The target is the glycine cleavage system H protein from Gammaproteobacteria.

Target sequence: MSNLPPQLRYTESHSWVIFEDDVLLVGITDYAQNALGDIVFVESPEDGMHYQQGQQIGMIESVKTGSDIYAPVTGKVVDVNEALINSPELINEDPYSAWIYKILPASKVEIEQLLTAKDYLNLINKN

Starting minibinder sequence: SSFSSSSHYRRADMSAEQRRELNELQERLYEIRKKIRRNDSPEYQEELEEIKEEFAELVEEVRQ

Predicted starting complex, target first:
Amino acid sequence: MSNLPPQLRYTESHSWVIFEDDVLLVGITDYAQNALGDIVFVESPEDGMHYQQGQQIGMIESVKTGSDIYAPVTGKVVDVNEALINSPELINEDPYSAWIYKILPASKVEIEQLLTAKDYLNLINKN
Amino acid sequence: SSFSSSSHYRRADMSAEQRRELNELQERLYEIRKKIRRNDSPEYQEELEEIKEEFAELVEEVRQ
């Protein structure tokens, strides 16, 4: 069984999400960082900008490939993790501590639609 | 104790010169991605691949 913290919510595009203090913290899953390999660059969203659910919000580049990341919910980015500018490999080291950005959700409905750990596990096991 | 993952490079294991090279490659990557988003071309895709090869060489060098 993959390491999937049960308190997190997940997306089909391999983001993890946790709701804390009225904002969502967002990163990529252990499954995703393993598939990418050595991460050398993170293009974070722009702090203060609004995004629609499913809109491309950034990207992650590894020595093997690049992968787009997508907004889990409609909302406003309110913080970006500046540690990842110089140390993108923190995502490889501990993806569930290495949040990439914080987003203020426009509504709770989209949060309720996000995958549980069990649903996400079923998703990655089908592939 | 140190960074325990032997399969991943660490910025902490880089010399000052290697960190400068990494930063320069990151800046080049950012600029080429901006160009691709604005108006992609085969020439930009070739440059992207060259930058990735330089990343791979640097990361391998750090592991040694």
């Amino acid at each position: 069984m993959s390491n999937l913290p049960p308190q997190l919510r997940y997306t089909e595009s391999h983001s993890w999400v946790i709701f804390e203090d009225d904002v969502l913290l967002v990163g990529i899953t252990d499954y995703a960082q393993n598939a990418l390999g050595d991460i050398v660059f993170v293009e974070s969203p722009e702090d203060g900008m609004h995004y629609q659910q499913g809109q491309q919000i950034g990207m992650i580049e590894s020595v093997k490939t690049g992968s787009d990341i997508y907004a889990p919910v409609t909302g406003k980015v309110v913080d970006v993790n500046e540690a990842l500018i110089n140390s993108p490999e923190l995502i490889n080291e501990d993806p569930y501590s290495a949040w990439i950005y914080k987003i203020l959700p426009a509504s709770k409905v989209e949060i309720e639609q996000l995958l549980t750990a069990k649903d996400y596990l079923n998703l990655i096991n089908k592939n | 104790s140190s960074f325990s993952s032997s399969s991943h490079y660490r910025r902490a294991d880089m010399s000052a010169e290697q960190r400068r090279e990494l930063n320069e490659l990151q800046e080049r990557l950012y600029e080429i991605r901006k160009k691709i988003r604005r108006n992609d071309s085969p020439e930009y895709q070739e440059e992207l691949e060259e930058i990735k090869e330089e990343f791979a060489e640097l990361v391998e060098e750090v592991r040694q």

Nothing here has been tested at the bench, and every structure and every effect on binding is a computed prediction.

## Design 1: R10H/R33K/F55Y

For binding to the target, R10H/R33K/F55Y is predicted to be detrimental. In the starting binder, Arg10 only grazes the target, Arg33 lies against target Met59 and forms a salt bridge with Glu61, and Phe55 rests on target Val40. The variant cannot be placed reliably on the target, so the loss cannot be traced to any one swap. The starting design remains the running best.

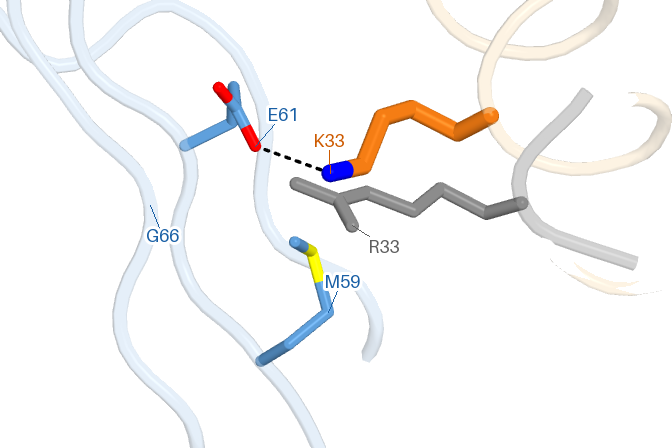
R33K near target Met59 and Glu61, with the old side chain in gray, the new one in orange and target residues in blue. Here and below, any dashes link polar atoms that lie close in one sampled model; the discussion ignores those that don't recur across predictions.

## Design 2: R11V

As far as binding the target goes, R11V is expected to be strongly beneficial. In the binder's N-terminal loop, Arg11 touches target Asn86 and hydrogen-bonds to its backbone. Valine gives up those contacts, keeps the backbone hydrogen bond to target Glu89, and now packs against that residue too. A compact, branched side chain may seat the loop better than a long, flexible one. Elsewhere, binder Ala56 comes to rest on target Val63. This design becomes the running best.

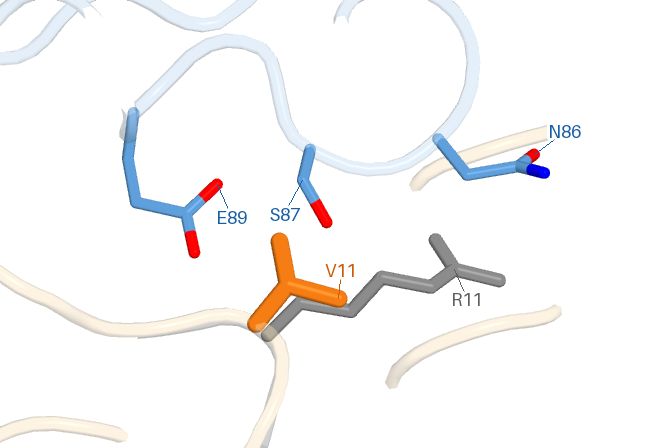
R11V beside target Asn86, Ser87 and Glu89.

## Design 3: L22F

The predicted binding outcome for L22F, with the running best as the point of comparison, is a gain. Leu22, on the binder's first helix, hardly reaches the target, whereas phenylalanine packs against target Val40 and Pro88. The larger ring plausibly fills a gap between these nonpolar residues. Binder Arg19 also picks up hydrogen bonds to target Asn86. L22F is carried forward alongside R11V.

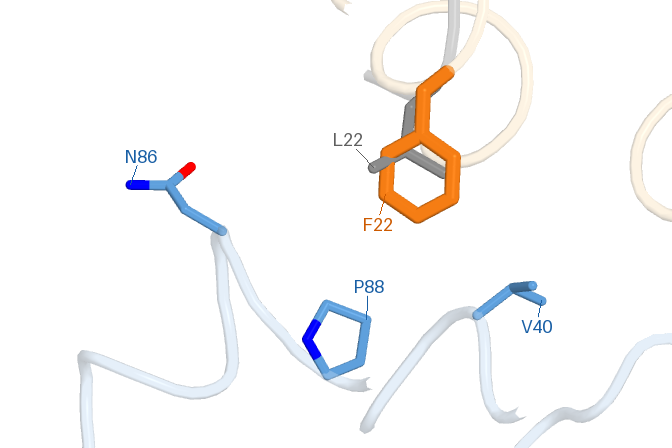
L22F with target Val40, Asn86 and Pro88.

## Design 4: R19Y/F22Y/A56Y

Our model suggests that R19Y/F22Y/A56Y severely hinders recognition of the target. Binder Tyr19 loses the arginine's hydrogen bonds to target Asn86. Tyr22 keeps the packing on target Val40 and Pro88 and adds a hydrogen bond to the Val40 backbone, while Tyr56 meets target Val63 as alanine does. Lost bonding at position 19 or crowding at 56 could be responsible, but the effects cannot be separated. None of the swaps is kept.

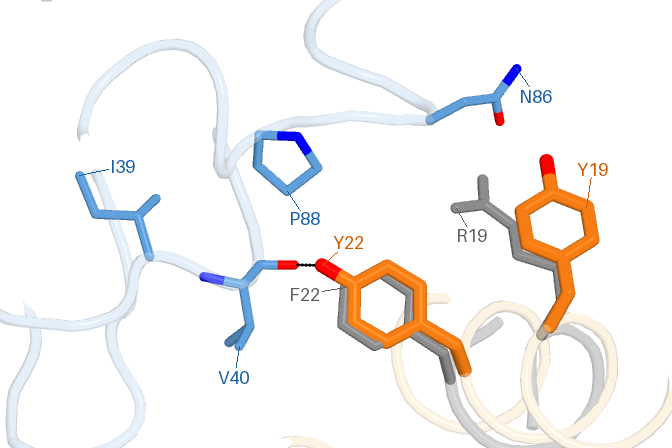
F22Y and R19Y near target Val40, Asn86 and Pro88.

## Design 5: R33K/R37Q/A56L

Relative to the running best, R33K/R37Q/A56L is predicted to bind far worse. Binder Lys33 retains the arginine's contacts with target Met59 and Glu61, and Leu56 still touches target Val63. The clearest change is at binder position 37, where neutral glutamine gives up the salt bridge to target Glu43 and finds no lasting partner. That is a plausible cost, although added bulk at 56 is also a suspect. The design is set aside.

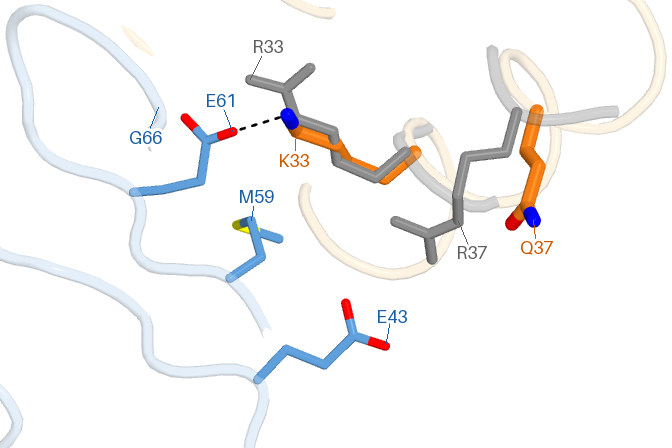
R33K and R37Q facing target Glu43, Met59 and Glu61.

## Design 6: H8Y/Y9P/V11A

Assuming the binder acquires H8Y/Y9P/V11A, the modelled complex will be much less stable. Binder Tyr9 packs against target Asp38, Ile39, Val40 and Glu89 and hydrogen-bonds to the Ile39 backbone, and proline retains only the Asp38 contact. Binder Ala11 keeps its backbone bond to target Glu89 but loses the packing, while Tyr8 touches target Asn92 and Glu93 as histidine does. The loop's hold appears eroded at two positions, and the running best stands.

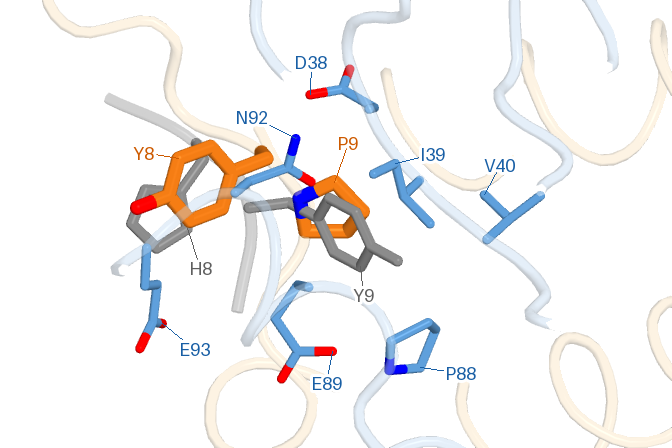
Y9P and H8Y with target Asp38, Ile39, Val40, Glu89, Asn92 and Glu93.

## Design 7: Y30F

For binding to the target, Y30F is predicted to be roughly neutral. Either ring on the binder's first helix packs against target Phe41, suggesting that the hydroxyl contributes little. Binder Arg19 loses its contacts with target Asn86 at no evident cost, so these may matter little as well. The swap is not adopted.

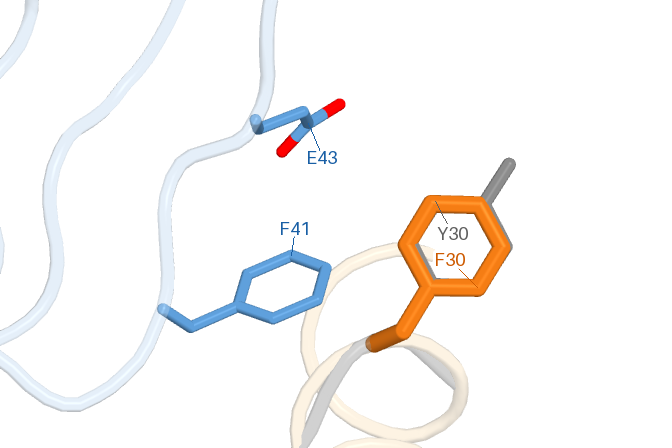
Y30F beside target Phe41 and Glu43.

## Design 8: Y9R/R33Q/V59T

As far as binding the target goes, Y9R/R33Q/V59T is expected to be highly detrimental. The swaps remove the binder's well-packed Tyr9 ring, the charge that pairs with target Glu61, and a nonpolar side chain touching target Asp38. No dependable binding arrangement emerges, and with three sites altered the blame cannot be apportioned. The running best is unchanged.

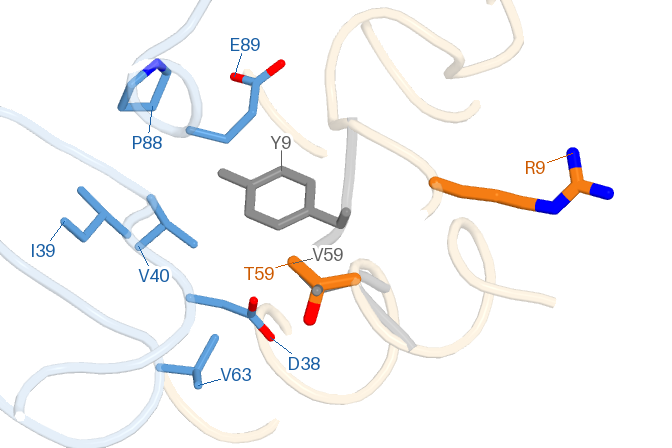
Y9R and V59T, laid onto the earlier design's pose, near target Asp38, Ile39, Val40 and Glu89.

## Design 9: F55L

The computed binding outcome for F55L, set against the running best, is essentially a wash. On the binder's second helix, leucine packs against target Val40 just as phenylalanine does, so the site seems to need nonpolar surface more than an aromatic ring. Binder Lys52 gains a salt bridge to target Glu61, while Arg19 again lets go of target Asn86. Phe55 stays.

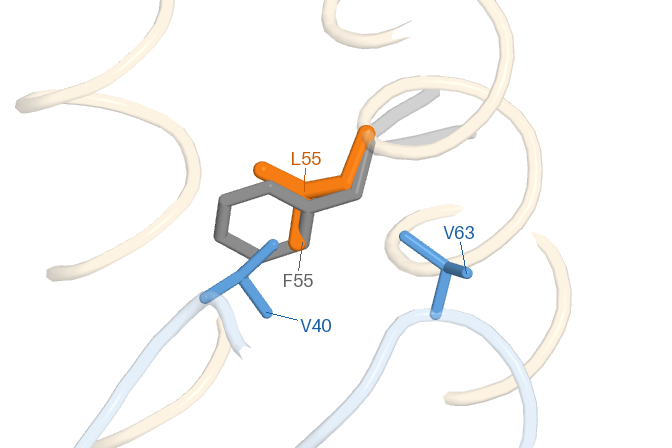
F55L next to target Val40 and Val63.

## Design 10: R10L/R37L/A56I

Our model suggests that R10L/R37L/A56I greatly hinders recognition of the target. Binder Arg10 only brushes target Glu89, but Arg37 pairs with target Glu43 and Ala56 sits against target Val63. The variant has no trustworthy placement. Removing two positive charges opposite an acidic surface could explain this, as could enlarging position 56. All three swaps are dropped.

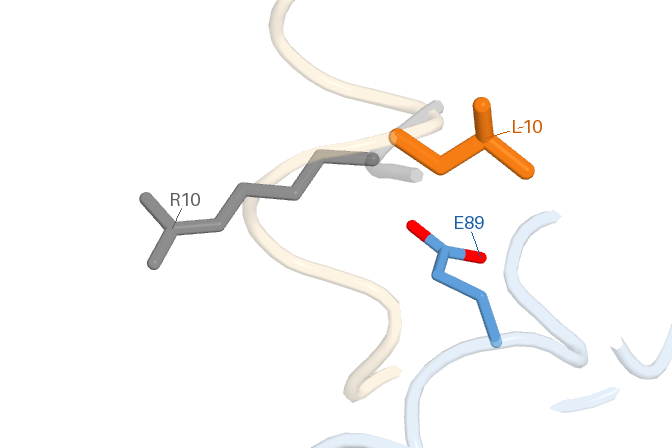
R10L, laid onto the earlier design's pose, near target Glu89.

## Design 11: R33K

Relative to the running best, R33K is predicted to bind about the same. Binder Lys33 preserves the packing on target Met59 and the salt bridge to Glu61, so either long, positive side chain appears to serve. The losses in designs 1 and 5 therefore probably owe more to the accompanying swaps. Arg33 is retained.

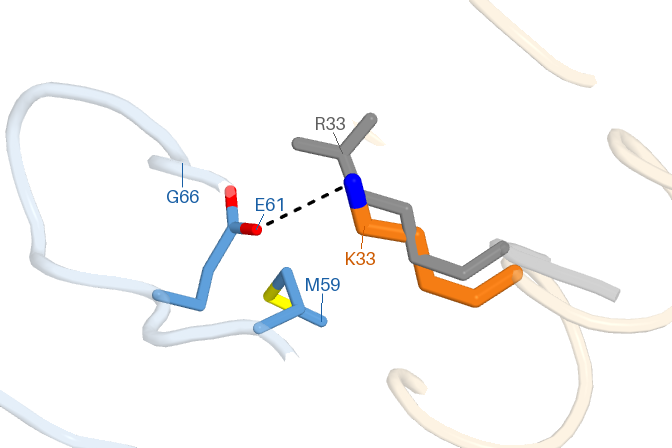
R33K with target Met59, Glu61 and Gly66.

## Design 12: A56K

Assuming the binder acquires A56K, the complex is expected to be far less stable. The methyl group of binder Ala56 rests on target Val63, and with lysine there the binder finds no convincing position. The second helix probably approaches too closely for a long, charged side chain. Tight space would also fit the losses in designs carrying tyrosine, leucine or isoleucine here, though each includes other swaps. Alanine stays.

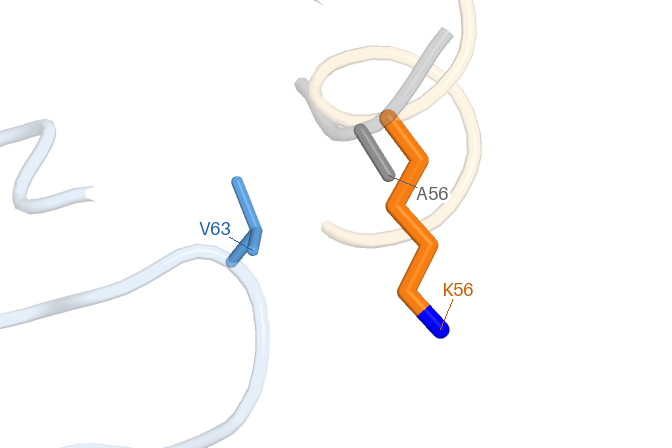
A56K, laid onto the earlier design's pose, beside target Val63.

## Design 13: Y9Q

For binding to the target, Y9Q is predicted to be strongly detrimental. Glutamine keeps none of binder Tyr9's contacts with target Asp38, Ile39, Val40 and Glu89. Nearby, binder Val11 loses its backbone hydrogen bond to target Glu89. This single swap suggests that the tyrosine anchors the loop as well as making contacts of its own. It is not carried forward.

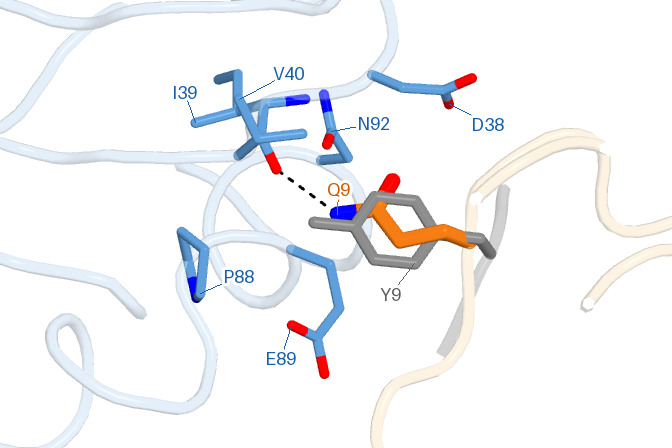
Y9Q among target Asp38, Ile39, Val40 and Glu89.

## Design 14: K52W

As far as binding the target goes, K52W is modelled as about neutral. Lys52, on the binder's second helix, packs only against target Thr65 in the running best. Tryptophan spreads across target Val63, Lys64 and Thr65 and hydrogen-bonds to Glu61. The contacts do not explain why this broader footprint brings no gain, though losing a positive charge near Glu61 might offset it. The running best stands.

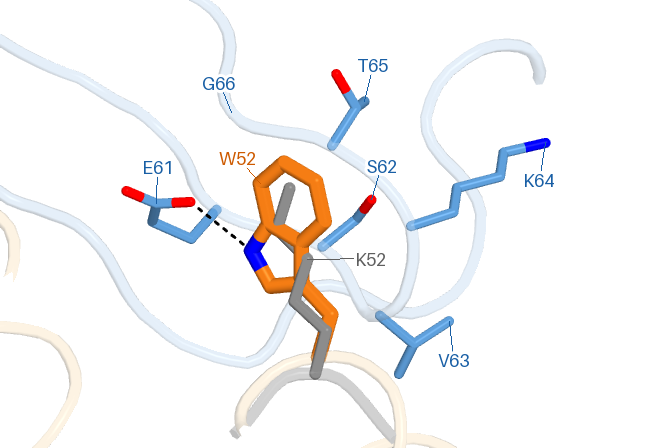
K52W along target Glu61, Val63, Lys64 and Thr65.

## Design 15: Y9N

The predicted binding outcome for Y9N, compared with the running best, is a large loss. Asparagine makes no persistent contact where binder Tyr9 spans target Asp38 to Val40 and Glu89, and the neighboring His8 stops packing on target Asn92. As with glutamine, an amide seems unable to replace the ring's broad surface and reach. Tyr9 is kept.

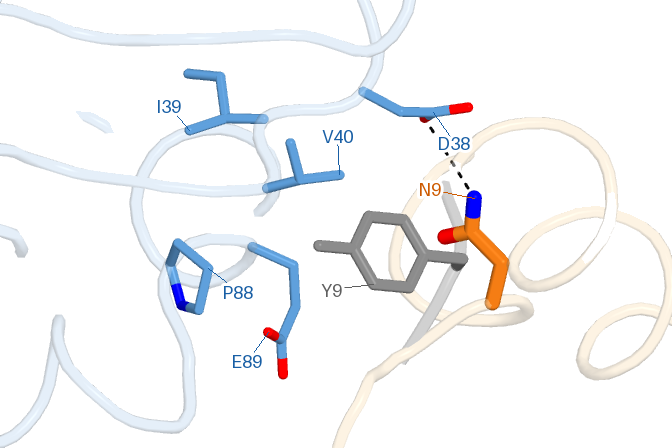
Y9N with target Asp38, Ile39, Val40 and Glu89.

## Design 16: R33E

Our model suggests that R33E seriously hinders recognition of the target. The swap puts a negative charge where binder Arg33 pairs with target Glu61, and no reliable complex is obtained. Repulsion between the two glutamates is the likely cause, which agrees with the tolerance for lysine at this position. The design is discarded.

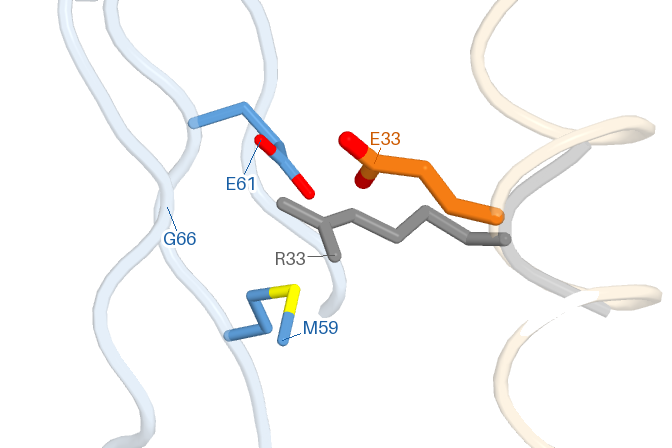
R33E, laid onto the earlier design's pose, near target Met59 and Glu61.

## Design 17: L29T/Y30F/K52R

Relative to the running best, L29T/Y30F/K52R is predicted to bind better. Binder Arg52 keeps the contact with target Thr65, adds packing on Val63 and forms a salt bridge with Glu61, which lysine makes in only some designs. Binder Thr29 stays on target Phe41 but loses leucine's contact with Glu61, and Phe30 packs on Phe41 as tyrosine does. Y30F alone is about neutral, and arginine's combination of reach and charge is an attractive explanation, but neither K52R nor L29T is tested singly. All three enter the new running best.

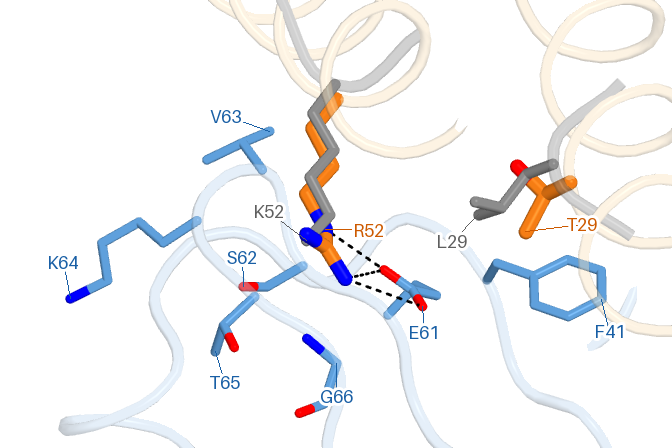
K52R and L29T with target Phe41, Glu61, Val63 and Thr65.

## Design 18: F22M/Q26L/R52H

Assuming the binder acquires F22M/Q26L/R52H, the modelled complex will be less stable. Binder Met22 touches target Val40 but no longer Pro88. Leu26 still packs on target Phe41 but cannot make glutamine's hydrogen bonds to the backbone of target Val40 and Ile85. His52 trades the salt bridge with target Glu61 for a hydrogen bond and gains contacts with Lys64. Each swap sacrifices something and the packing shifts elsewhere, so the cost may be shared. None is kept.

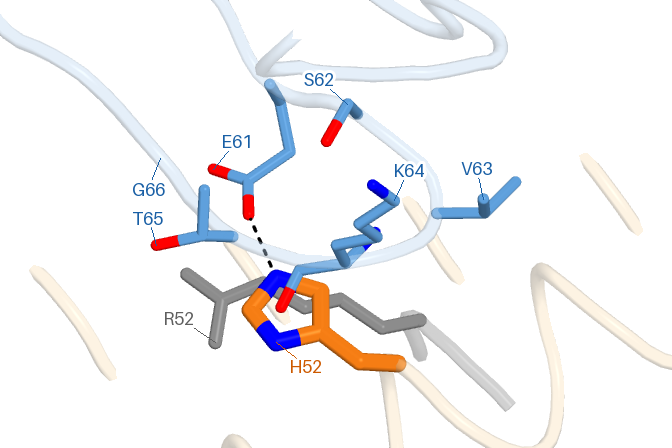
R52H beside target Glu61, Val63, Lys64 and Thr65.

## Design 19: R52N

For binding to the target, R52N is predicted to be highly detrimental. Binder Arg52 engages target Glu61, Val63 and Thr65, and with asparagine the binder cannot be placed with any assurance. A short, neutral side chain probably offers neither the charge pairing of arginine nor the broad packing of tryptophan. Arg52 stays.

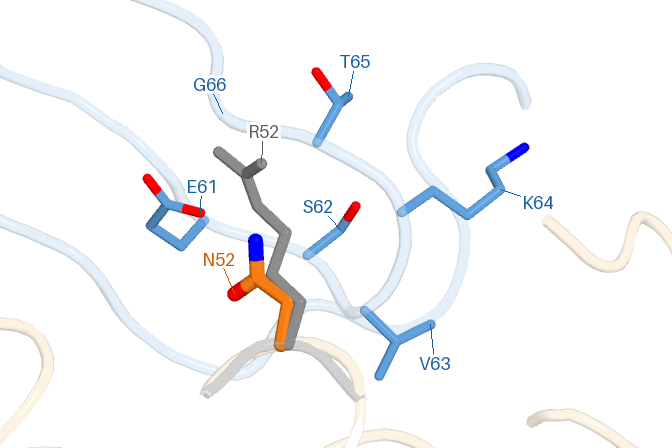
R52N, laid onto the earlier design's pose, near target Glu61, Val63 and Thr65.

## What the predictions favor

The best design overall is design 17, which carries R11V/L22F/L29T/Y30F/K52R. It is predicted to bind far better than the starting binder, and its interface is modelled with confidence.

Final sequence: SSFSSSSHYRVADMSAEQRREFNELQERTFEIRKKIRRNDSPEYQEELEEIREEFAELVEEVRQ

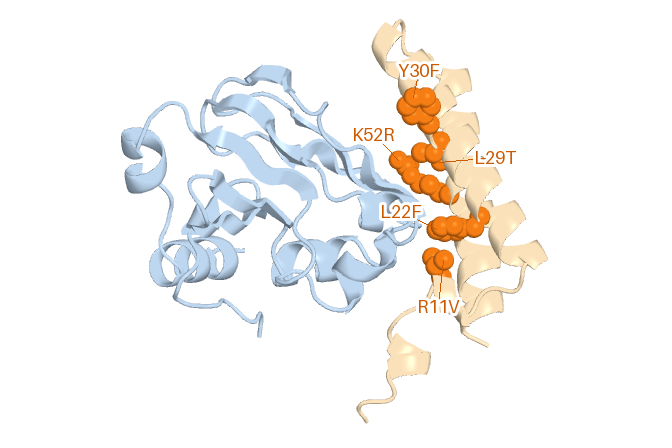
The whole final complex, with the target in pale blue, the binder in pale orange and side chains that differ from the start as orange spheres.

In the binder's loop, the predictions favor tyrosine at position 9, lying across target Asp38 to Val40 and Glu89, and a compact valine at 11 against Glu89. On the helices, they favor nonpolar cover for the target's hydrophobic residues: phenylalanine at 22 for Val40 and Pro88, either phenylalanine or tyrosine at 30 for Phe41, and phenylalanine or leucine at 55 for Val40. Binder Gln26 supplies hydrogen bonds to the target backbone and seems worth keeping, although it is never changed alone.

Around this core, the predictions favor long, positive side chains facing the target's acidic residues. Arginine or lysine serves at binder position 33, opposite target Glu61, and Arg52 pairs with the same glutamate while packing on Val63 and Thr65. Binder Arg10, Arg37 and Arg63 form salt bridges with target Glu93, Glu43 and Asp38, respectively, though their individual worth is untested.

The changes to avoid, on these predictions, are replacing binder Tyr9, placing a negative charge at 33, shortening 52 to a small neutral residue, and putting lysine, or probably anything bulky, at 56, where alanine fits against target Val63.